The target, the bacterial mRNA interferase YafQ: MKHIRRSTQFKKDYKGAKKSGKNLAELQKVIYQLAAGKQLEPSYNDHPLLGNYRGCRECHIEPDWLLIYKTKETELALVRTGSHSELF

The starting design, a 94-residue minibinder: MKKLLRKLIKYIKKAIKLVKKGEAAEKKLKKALRKVEKTGSDLIEKYGEGEFYVKMAKVVVNAADIRTKKLSLKEKLKAAREMLEIAEESLKAA

The two are predicted to dock like this:
Amino acid sequence: MKHIRRSTQFKKDYKGAKKSGKNLAELQKVIYQLAAGKQLEPSYNDHPLLGNYRGCRECHIEPDWLLIYKTKETELALVRTGSHSELF
Amino acid sequence: MKKLLRKLIKYIKKAIKLVKKGEAAEKKLKKALRKVEKTGSDLIEKYGEGEFYVKMAKVVVNAADIRTKKLSLKEKLKAAREMLEIAEESLKAA
Repeated sequence: MKHIRRSTQFKKDYKGAKKSGKNLAELQKVIYQLAAGKQLEPSYNDHPLLGNYRGCRECHIEPDWLLIYKTKETELALVRTGSHSELF
Repeated sequence: MKKLLRKLIKYIKKAIKLVKKGEAAEKKLKKALRKVEKTGSDLIEKYGEGEFYVKMAKVVVNAADIRTKKLSLKEKLKAAREMLEIAEESLKAA
């Protein structure tokens, strides 16, 4: 299992998702799988990002609810979570 | 942290008792599991770093699975006991 590191902005994004009533269990399900080094099911549309998020990956918790993350050998860095319009 | 972990354990123990009673307690079970999810989400918000995040994420996922999926009694009890083990270990370490 990789260790979780949260960015300052991810902490704010998480609070926002919680306040807006998002299903946080679905977020944790994805994060748990990523921390275990598992490949996500195709429906999550997991792929690398370019530009400002170069070196990060994105997956879809829901169609318009994204998780931006970066994996390292022993660490899973949680960068951002939110809608396309919020993150881009 | 200890106060929230004790609260989490209280709700998990209630959920285990209700799983054992079967379908007659289904409404009460779902309510208890929603409280486990909320308390676990609060712990993640406040203290979710490193290994602790992963532990609480597993608790939240298991609670949601028991609440929403068609699991056998054996599967529900296994998931609930895992939640309790994780939460009690975390409380001792806190």

The site on YafQ combined an N-terminal strand, carrying Ile4 and Arg6, with a helical surface that included Tyr14, Gln28 and Tyr32. The binder's second helix and the loop after it brought acidic side chains to the target's Arg6, Lys11 and Lys18, while its third helix lay across the target's Ile4, Gln28 and Tyr32. Nothing was measured at the bench: every structure and outcome here is a computed prediction.

The first mutant put aspartate in place of Gly50, and it ranked far lower than the parent sequence, meaning the best design so far. Gly50 sat in the loop before the binder's third helix, its backbone hydrogen-bonded to that of target Ile4. Aspartate kept that bond, so the contacts did not explain the drop. Glycine may have allowed a turn or a close approach that a side chain strained.

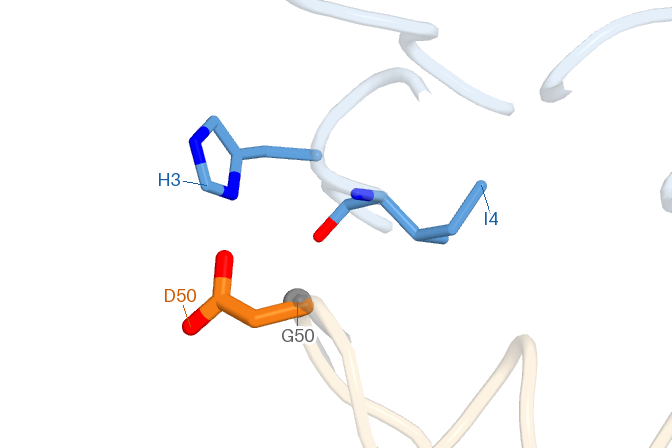
Aspartate in place of Gly50 near target His3 and Ile4, with the old residue gray, the new one orange and target residues blue. The close-ups each come from a single predicted structure, whose polar contacts are dashed; only those that persist from model to model count as bonds in the text.

Tryptophan in place of Lys69 was predicted to be very harmful. This binder loop lysine lay near target Lys29, so replacing it might have relieved a repulsion, yet the mutant could not be placed reliably on the target. The bulky ring may have been the problem, although the contacts left that open.

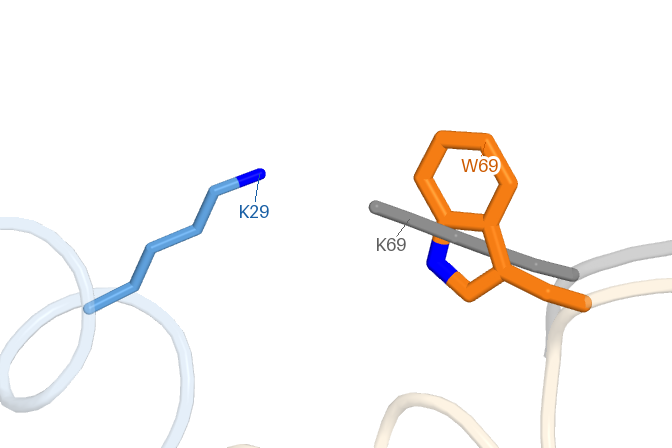
Tryptophan in place of Lys69, with target Lys29.

Threonine in place of Ile44, together with leucine in place of Gly50, had a strongly negative predicted effect. Ile44, on the binder's second helix, had rested against target Tyr14 and Gln28 and made a backbone hydrogen bond with target Arg6. No dependable complex emerged. A smaller, more polar residue at 44 could have weakened the packing, and leucine could have crowded the loop, but the two effects were not separable.

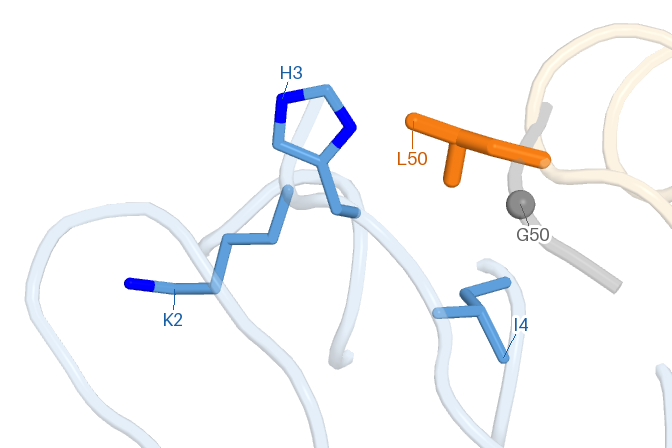
Leucine in place of Gly50, with target Lys2, His3 and Ile4.

With methionine in place of Glu51, the design ranked far higher. The glutamate, at the start of the binder's third helix, had made no lasting contact, whereas methionine lay against target Met1 and His3. Its flexible, nonpolar side chain probably suited those surfaces and extended the interface toward the target's N-terminus. This mutant became the parent sequence.

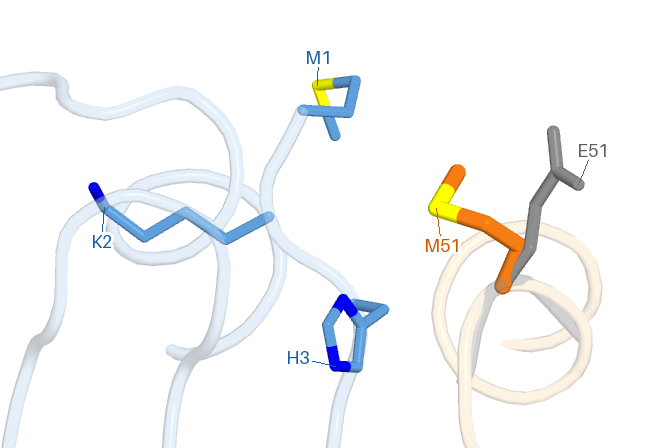
Methionine in place of Glu51, with target Met1, Lys2 and His3.

Tryptophan in place of Glu37 and threonine in place of Ser41 were together predicted to be helpful. On the binder's second helix, Glu37 had only grazed target Ala25, but tryptophan settled against target Leu24. Threonine kept serine's backbone hydrogen bond with target Tyr14 and also reached Leu24. Covering that leucine with nonpolar groups was a plausible source of the gain, though neither change was tested alone. Both joined Met51 in the parent sequence.

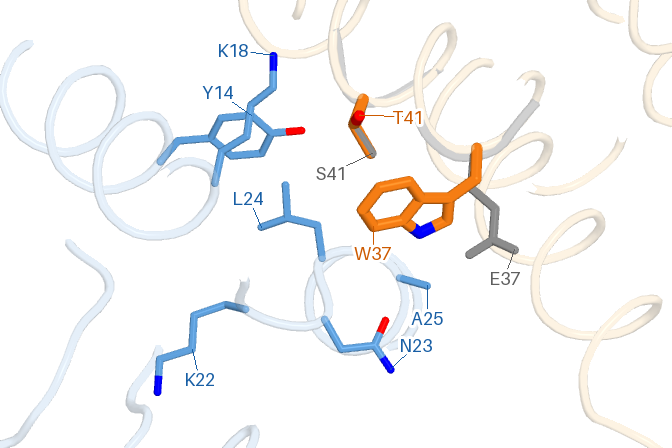
Tryptophan in place of Glu37 and threonine in place of Ser41, with target residues including Tyr14, Leu24 and Ala25.

A mutant with isoleucine in place of Gly50 ranked far lower than this new parent sequence. Where glycine had paired with the backbone of target Ile4, there was now no trustworthy arrangement to inspect. A charged and a hydrophobic replacement had each fared badly alone, suggesting that the position needed glycine's small size or backbone freedom.

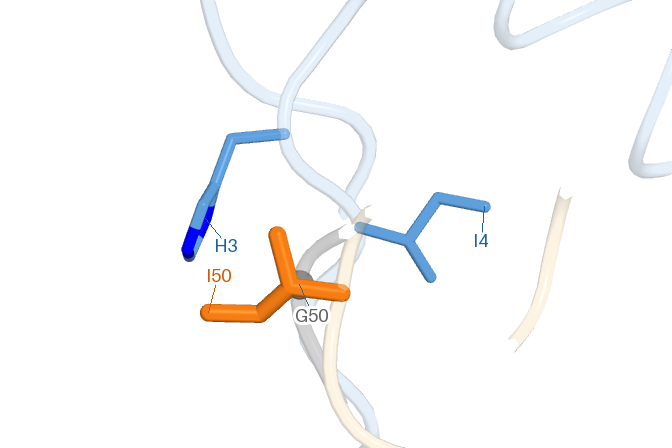
Isoleucine in place of Gly50, with target His3 and Ile4.

For methionine in place of Thr41 with glycine in place of Glu49, the predicted effect was strongly negative. Methionine touched target Leu24 and Gln28 but gave up the hydrogen bond with Tyr14. Glycine merely brushed target Ile4, losing the loop glutamate's salt bridges to target Arg6 and Lys11. Binder Trp37 gained contact with target Ala25, but binder Asp42, Ile44 and Glu45 lost interactions with target Lys18, Tyr14 and Arg6, respectively. The added packing apparently could not make up for this wider disruption.

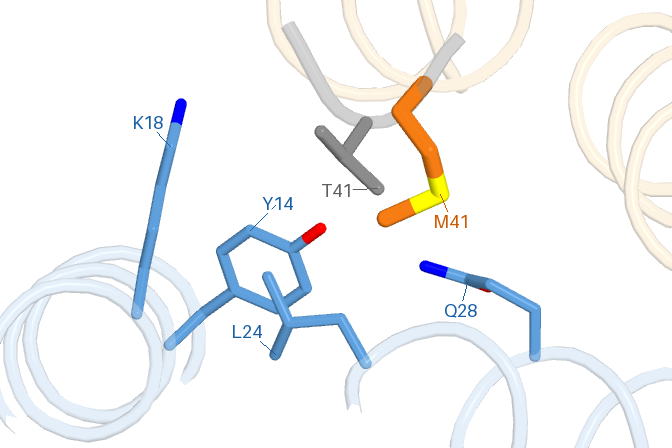
Methionine in place of Thr41, with target Tyr14, Lys18, Leu24 and Gln28.

Isoleucine in place of Ala24 and leucine in place of Asn62 left the ranking about the same. These binder positions, in a loop and the third helix, had no persistent contact with the target before or after. Neither change was kept.

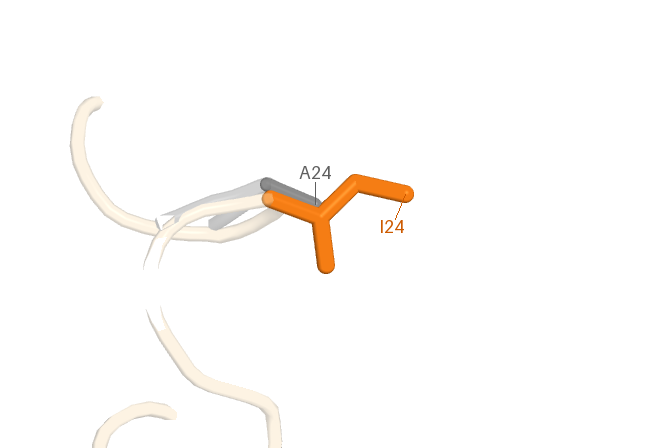
Isoleucine in place of binder Ala24, with no target residue near enough to draw.

Isoleucine in place of Val19 was predicted to be harmless, but offered no gain and was not adopted. It added a little bulk to the binder's first helix, where neither residue engaged YafQ.

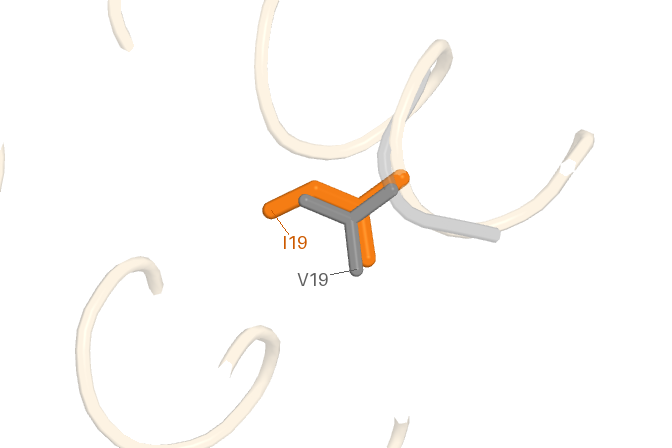
Isoleucine in place of Val19, with no target residue in range.

Arginine in place of Glu85 had an essentially neutral predicted effect. This reversed a charge on the binder's fourth helix, but neither side chain had a regular partner on the target, and the parent sequence stood.

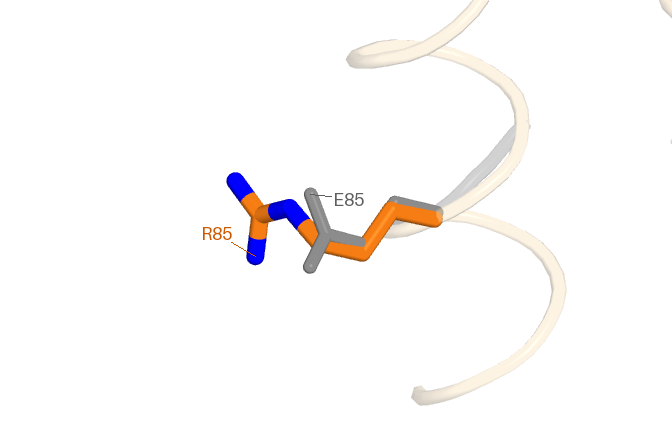
Arginine in place of Glu85, with no target residue nearby.

With isoleucine in place of Thr39, the mutant ranked about level with the parent sequence and was set aside. Although the binder's second helix carried much of the interface, this position stayed out of it with either residue. Neighbors along a helix point in quite different directions.

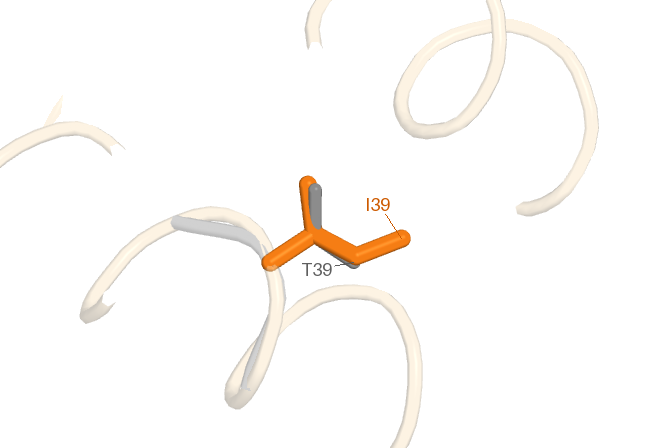
Isoleucine in place of Thr39, with no target residue close enough to show.

Glutamate in place of Asp42, paired with threonine in place of Val61, was predicted to be harmful. Asp42 had formed a salt bridge with target Lys18, which the longer glutamate did not maintain despite its identical charge. Val61, on the binder's third helix, had nestled against target Gln28 and Lys29, while the more polar threonine only skimmed them and Ala25. Both changes were chemically modest, and either loss could have mattered.

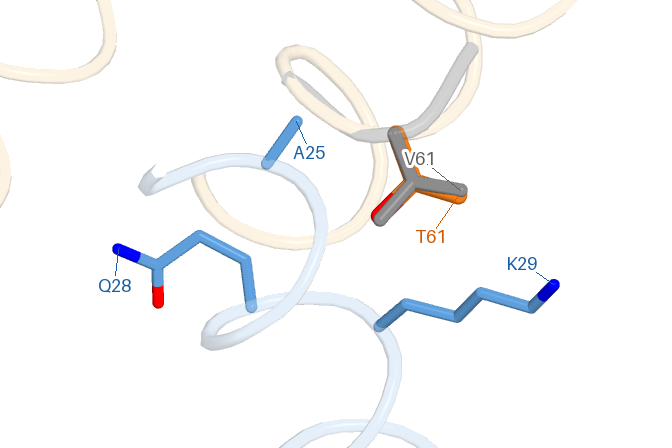
Threonine in place of Val61, with target Ala25, Gln28 and Lys29.

The mutant carrying serine in place of Thr41 and alanine in place of Asp42 ranked lower. Serine lost the contact with target Leu24 and scarcely reached Tyr14, and alanine had no charge to offer target Lys18. Elsewhere, binder Glu49 lost its salt bridge to target Lys11, and binder Val60 its packing against target Gln28. As in the previous mutant, losing Asp42 accompanied a decline, but a second change again clouded the cause.

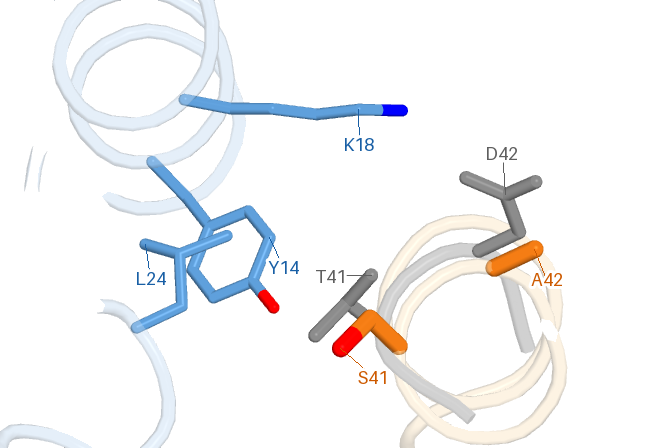
Serine in place of Thr41 and alanine in place of Asp42, with target Tyr14, Lys18 and Leu24.

Aspartate in place of Gly50, this time with glutamine in place of Ala57, was predicted to be severely harmful. The small alanine on the binder's third helix had fitted against target Gln28, and the mutant's position on YafQ was too uncertain to read. Glutamine may have been too large, but the Gly50 change had already produced a large drop by itself.

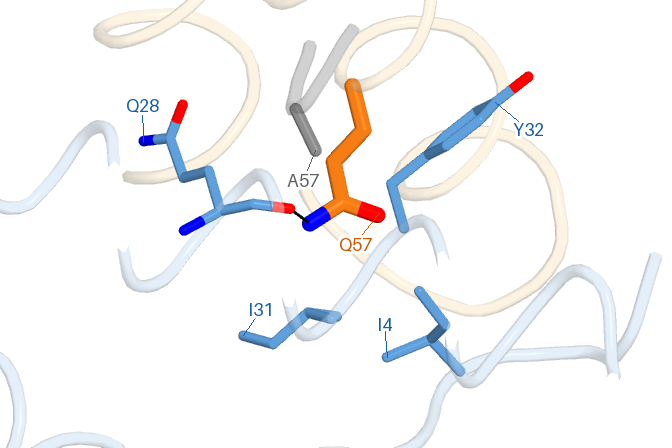
Glutamine in place of Ala57, with target Ile4, Gln28, Ile31 and Tyr32.

Glutamine in place of Tyr53 and histidine in place of Val61 gave a mutant that ranked far lower. Tyr53 had reached from the binder's third helix in among target Ile4, Arg6, Gln28, Ile31 and Leu78, and hydrogen-bonded to Gln28. The prediction offered no reliable complex after the changes. Glutamine probably could not replace the ring's broad nonpolar surface, and histidine may also have fitted poorly where valine met target Gln28 and Lys29.

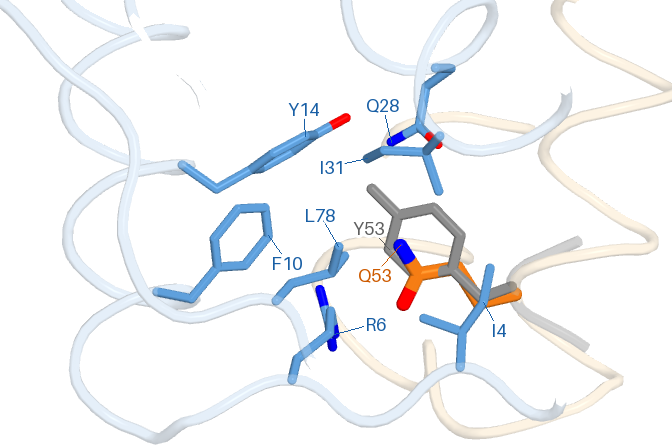
Glutamine in place of Tyr53, with target residues including Ile4, Arg6, Gln28, Ile31 and Leu78.

The predicted effect of glutamate in place of Tyr53, combined with arginine in place of Lys58, was strongly negative. Binder Lys58 had lain against target Tyr32, but no new contacts could be assigned with confidence. Arginine preserved a long, positive side chain, so the likelier cause was trading the tyrosine ring for a charge beside target Ile4, Ile31 and Leu78, though that change was not isolated.

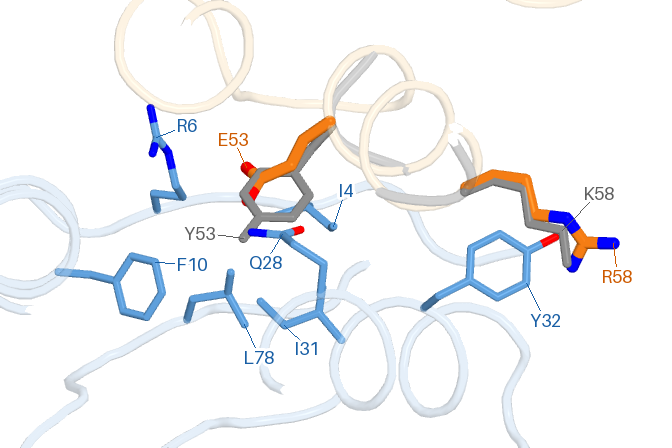
Glutamate in place of Tyr53 and arginine in place of Lys58, with target residues including Ile4, Ile31, Tyr32 and Leu78.

With glutamate in place of Met51 and methionine in place of Lys58, the design ranked lower. Methionine at 58 still met target Tyr32, but the restored glutamate lost target Met1 and only grazed His3. Binder Val54 picked up contact with target Met1, while binder Glu49 lost its salt bridge to target Lys11. The decline fitted the earlier benefit of Met51, although position 58 may have played a part.

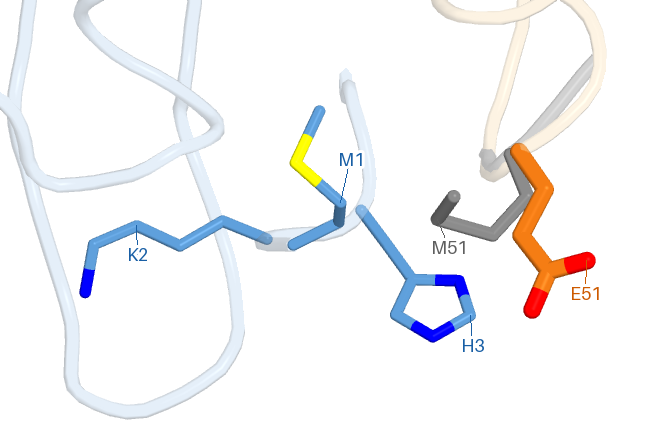
Glutamate in place of Met51, with target Met1, Lys2 and His3.

Lysine in place of Glu23 made no appreciable difference to the ranking. Neither residue at this binder loop position held a contact with the target, and the change was not retained.

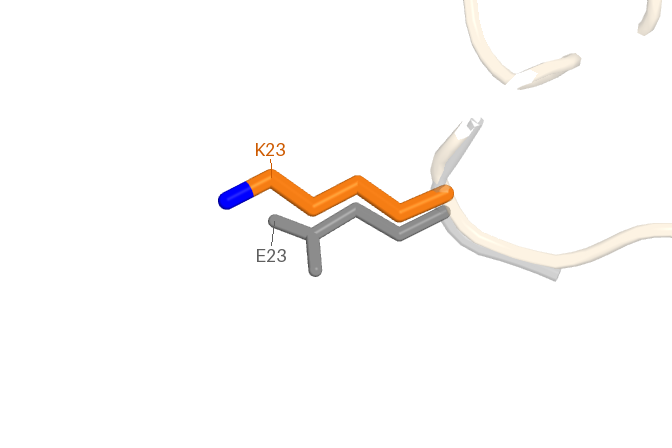
Lysine in place of binder Glu23, with no target residue within drawing range.

The best design overall carried tryptophan in place of Glu37, threonine in place of Ser41 and methionine in place of Glu51. It ranked far higher than the start, and its interface was predicted with confidence.

Its sequence: MKKLLRKLIKYIKKAIKLVKKGEAAEKKLKKALRKVWKTGTDLIEKYGEGMFYVKMAKVVVNAADIRTKKLSLKEKLKAAREMLEIAEESLKAA

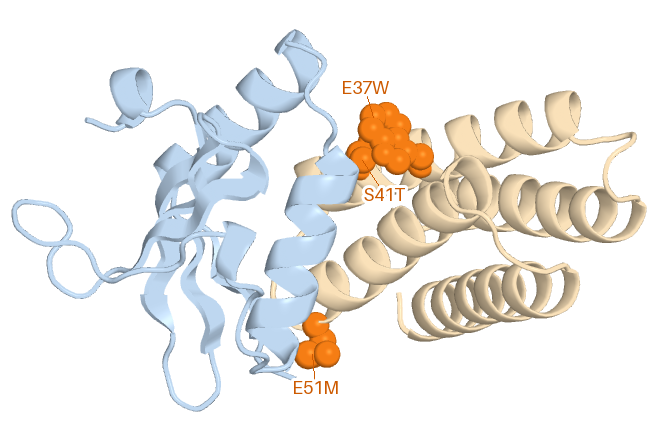
The whole final complex, with the target pale blue, the binder pale orange and the side chains that differ from the start as orange spheres.

Taken together, the predictions favored a binder with glycine at 50, paired with the backbone of target Ile4, and an aromatic Tyr53 set between the target's strand and helical surfaces. Around these, compact nonpolar side chains at binder positions 44, 54, 57, 60 and 61 supplied packing, though none was tested alone. The gains appeared to come from extending that nonpolar contact, with methionine at 51 against target Met1 and His3, and the pair Trp37 and Thr41 against target Leu24. The favored designs also kept acidic binder residues facing the target's basic ones: Asp42 and Glu45 toward Lys18, and Glu49 toward Arg6 and Lys11.

The predictions argued against adding a side chain at binder position 50 or putting tryptophan at 69. On the less direct evidence of paired changes, they also disfavored polar replacements for Tyr53 or Val61 and the loss of the salt bridges at 42 and 49. Changes away from the interface brought no predicted benefit, so the favored course was to add nonpolar contact at its edges while preserving the glycine, the tyrosine and the complementary charges.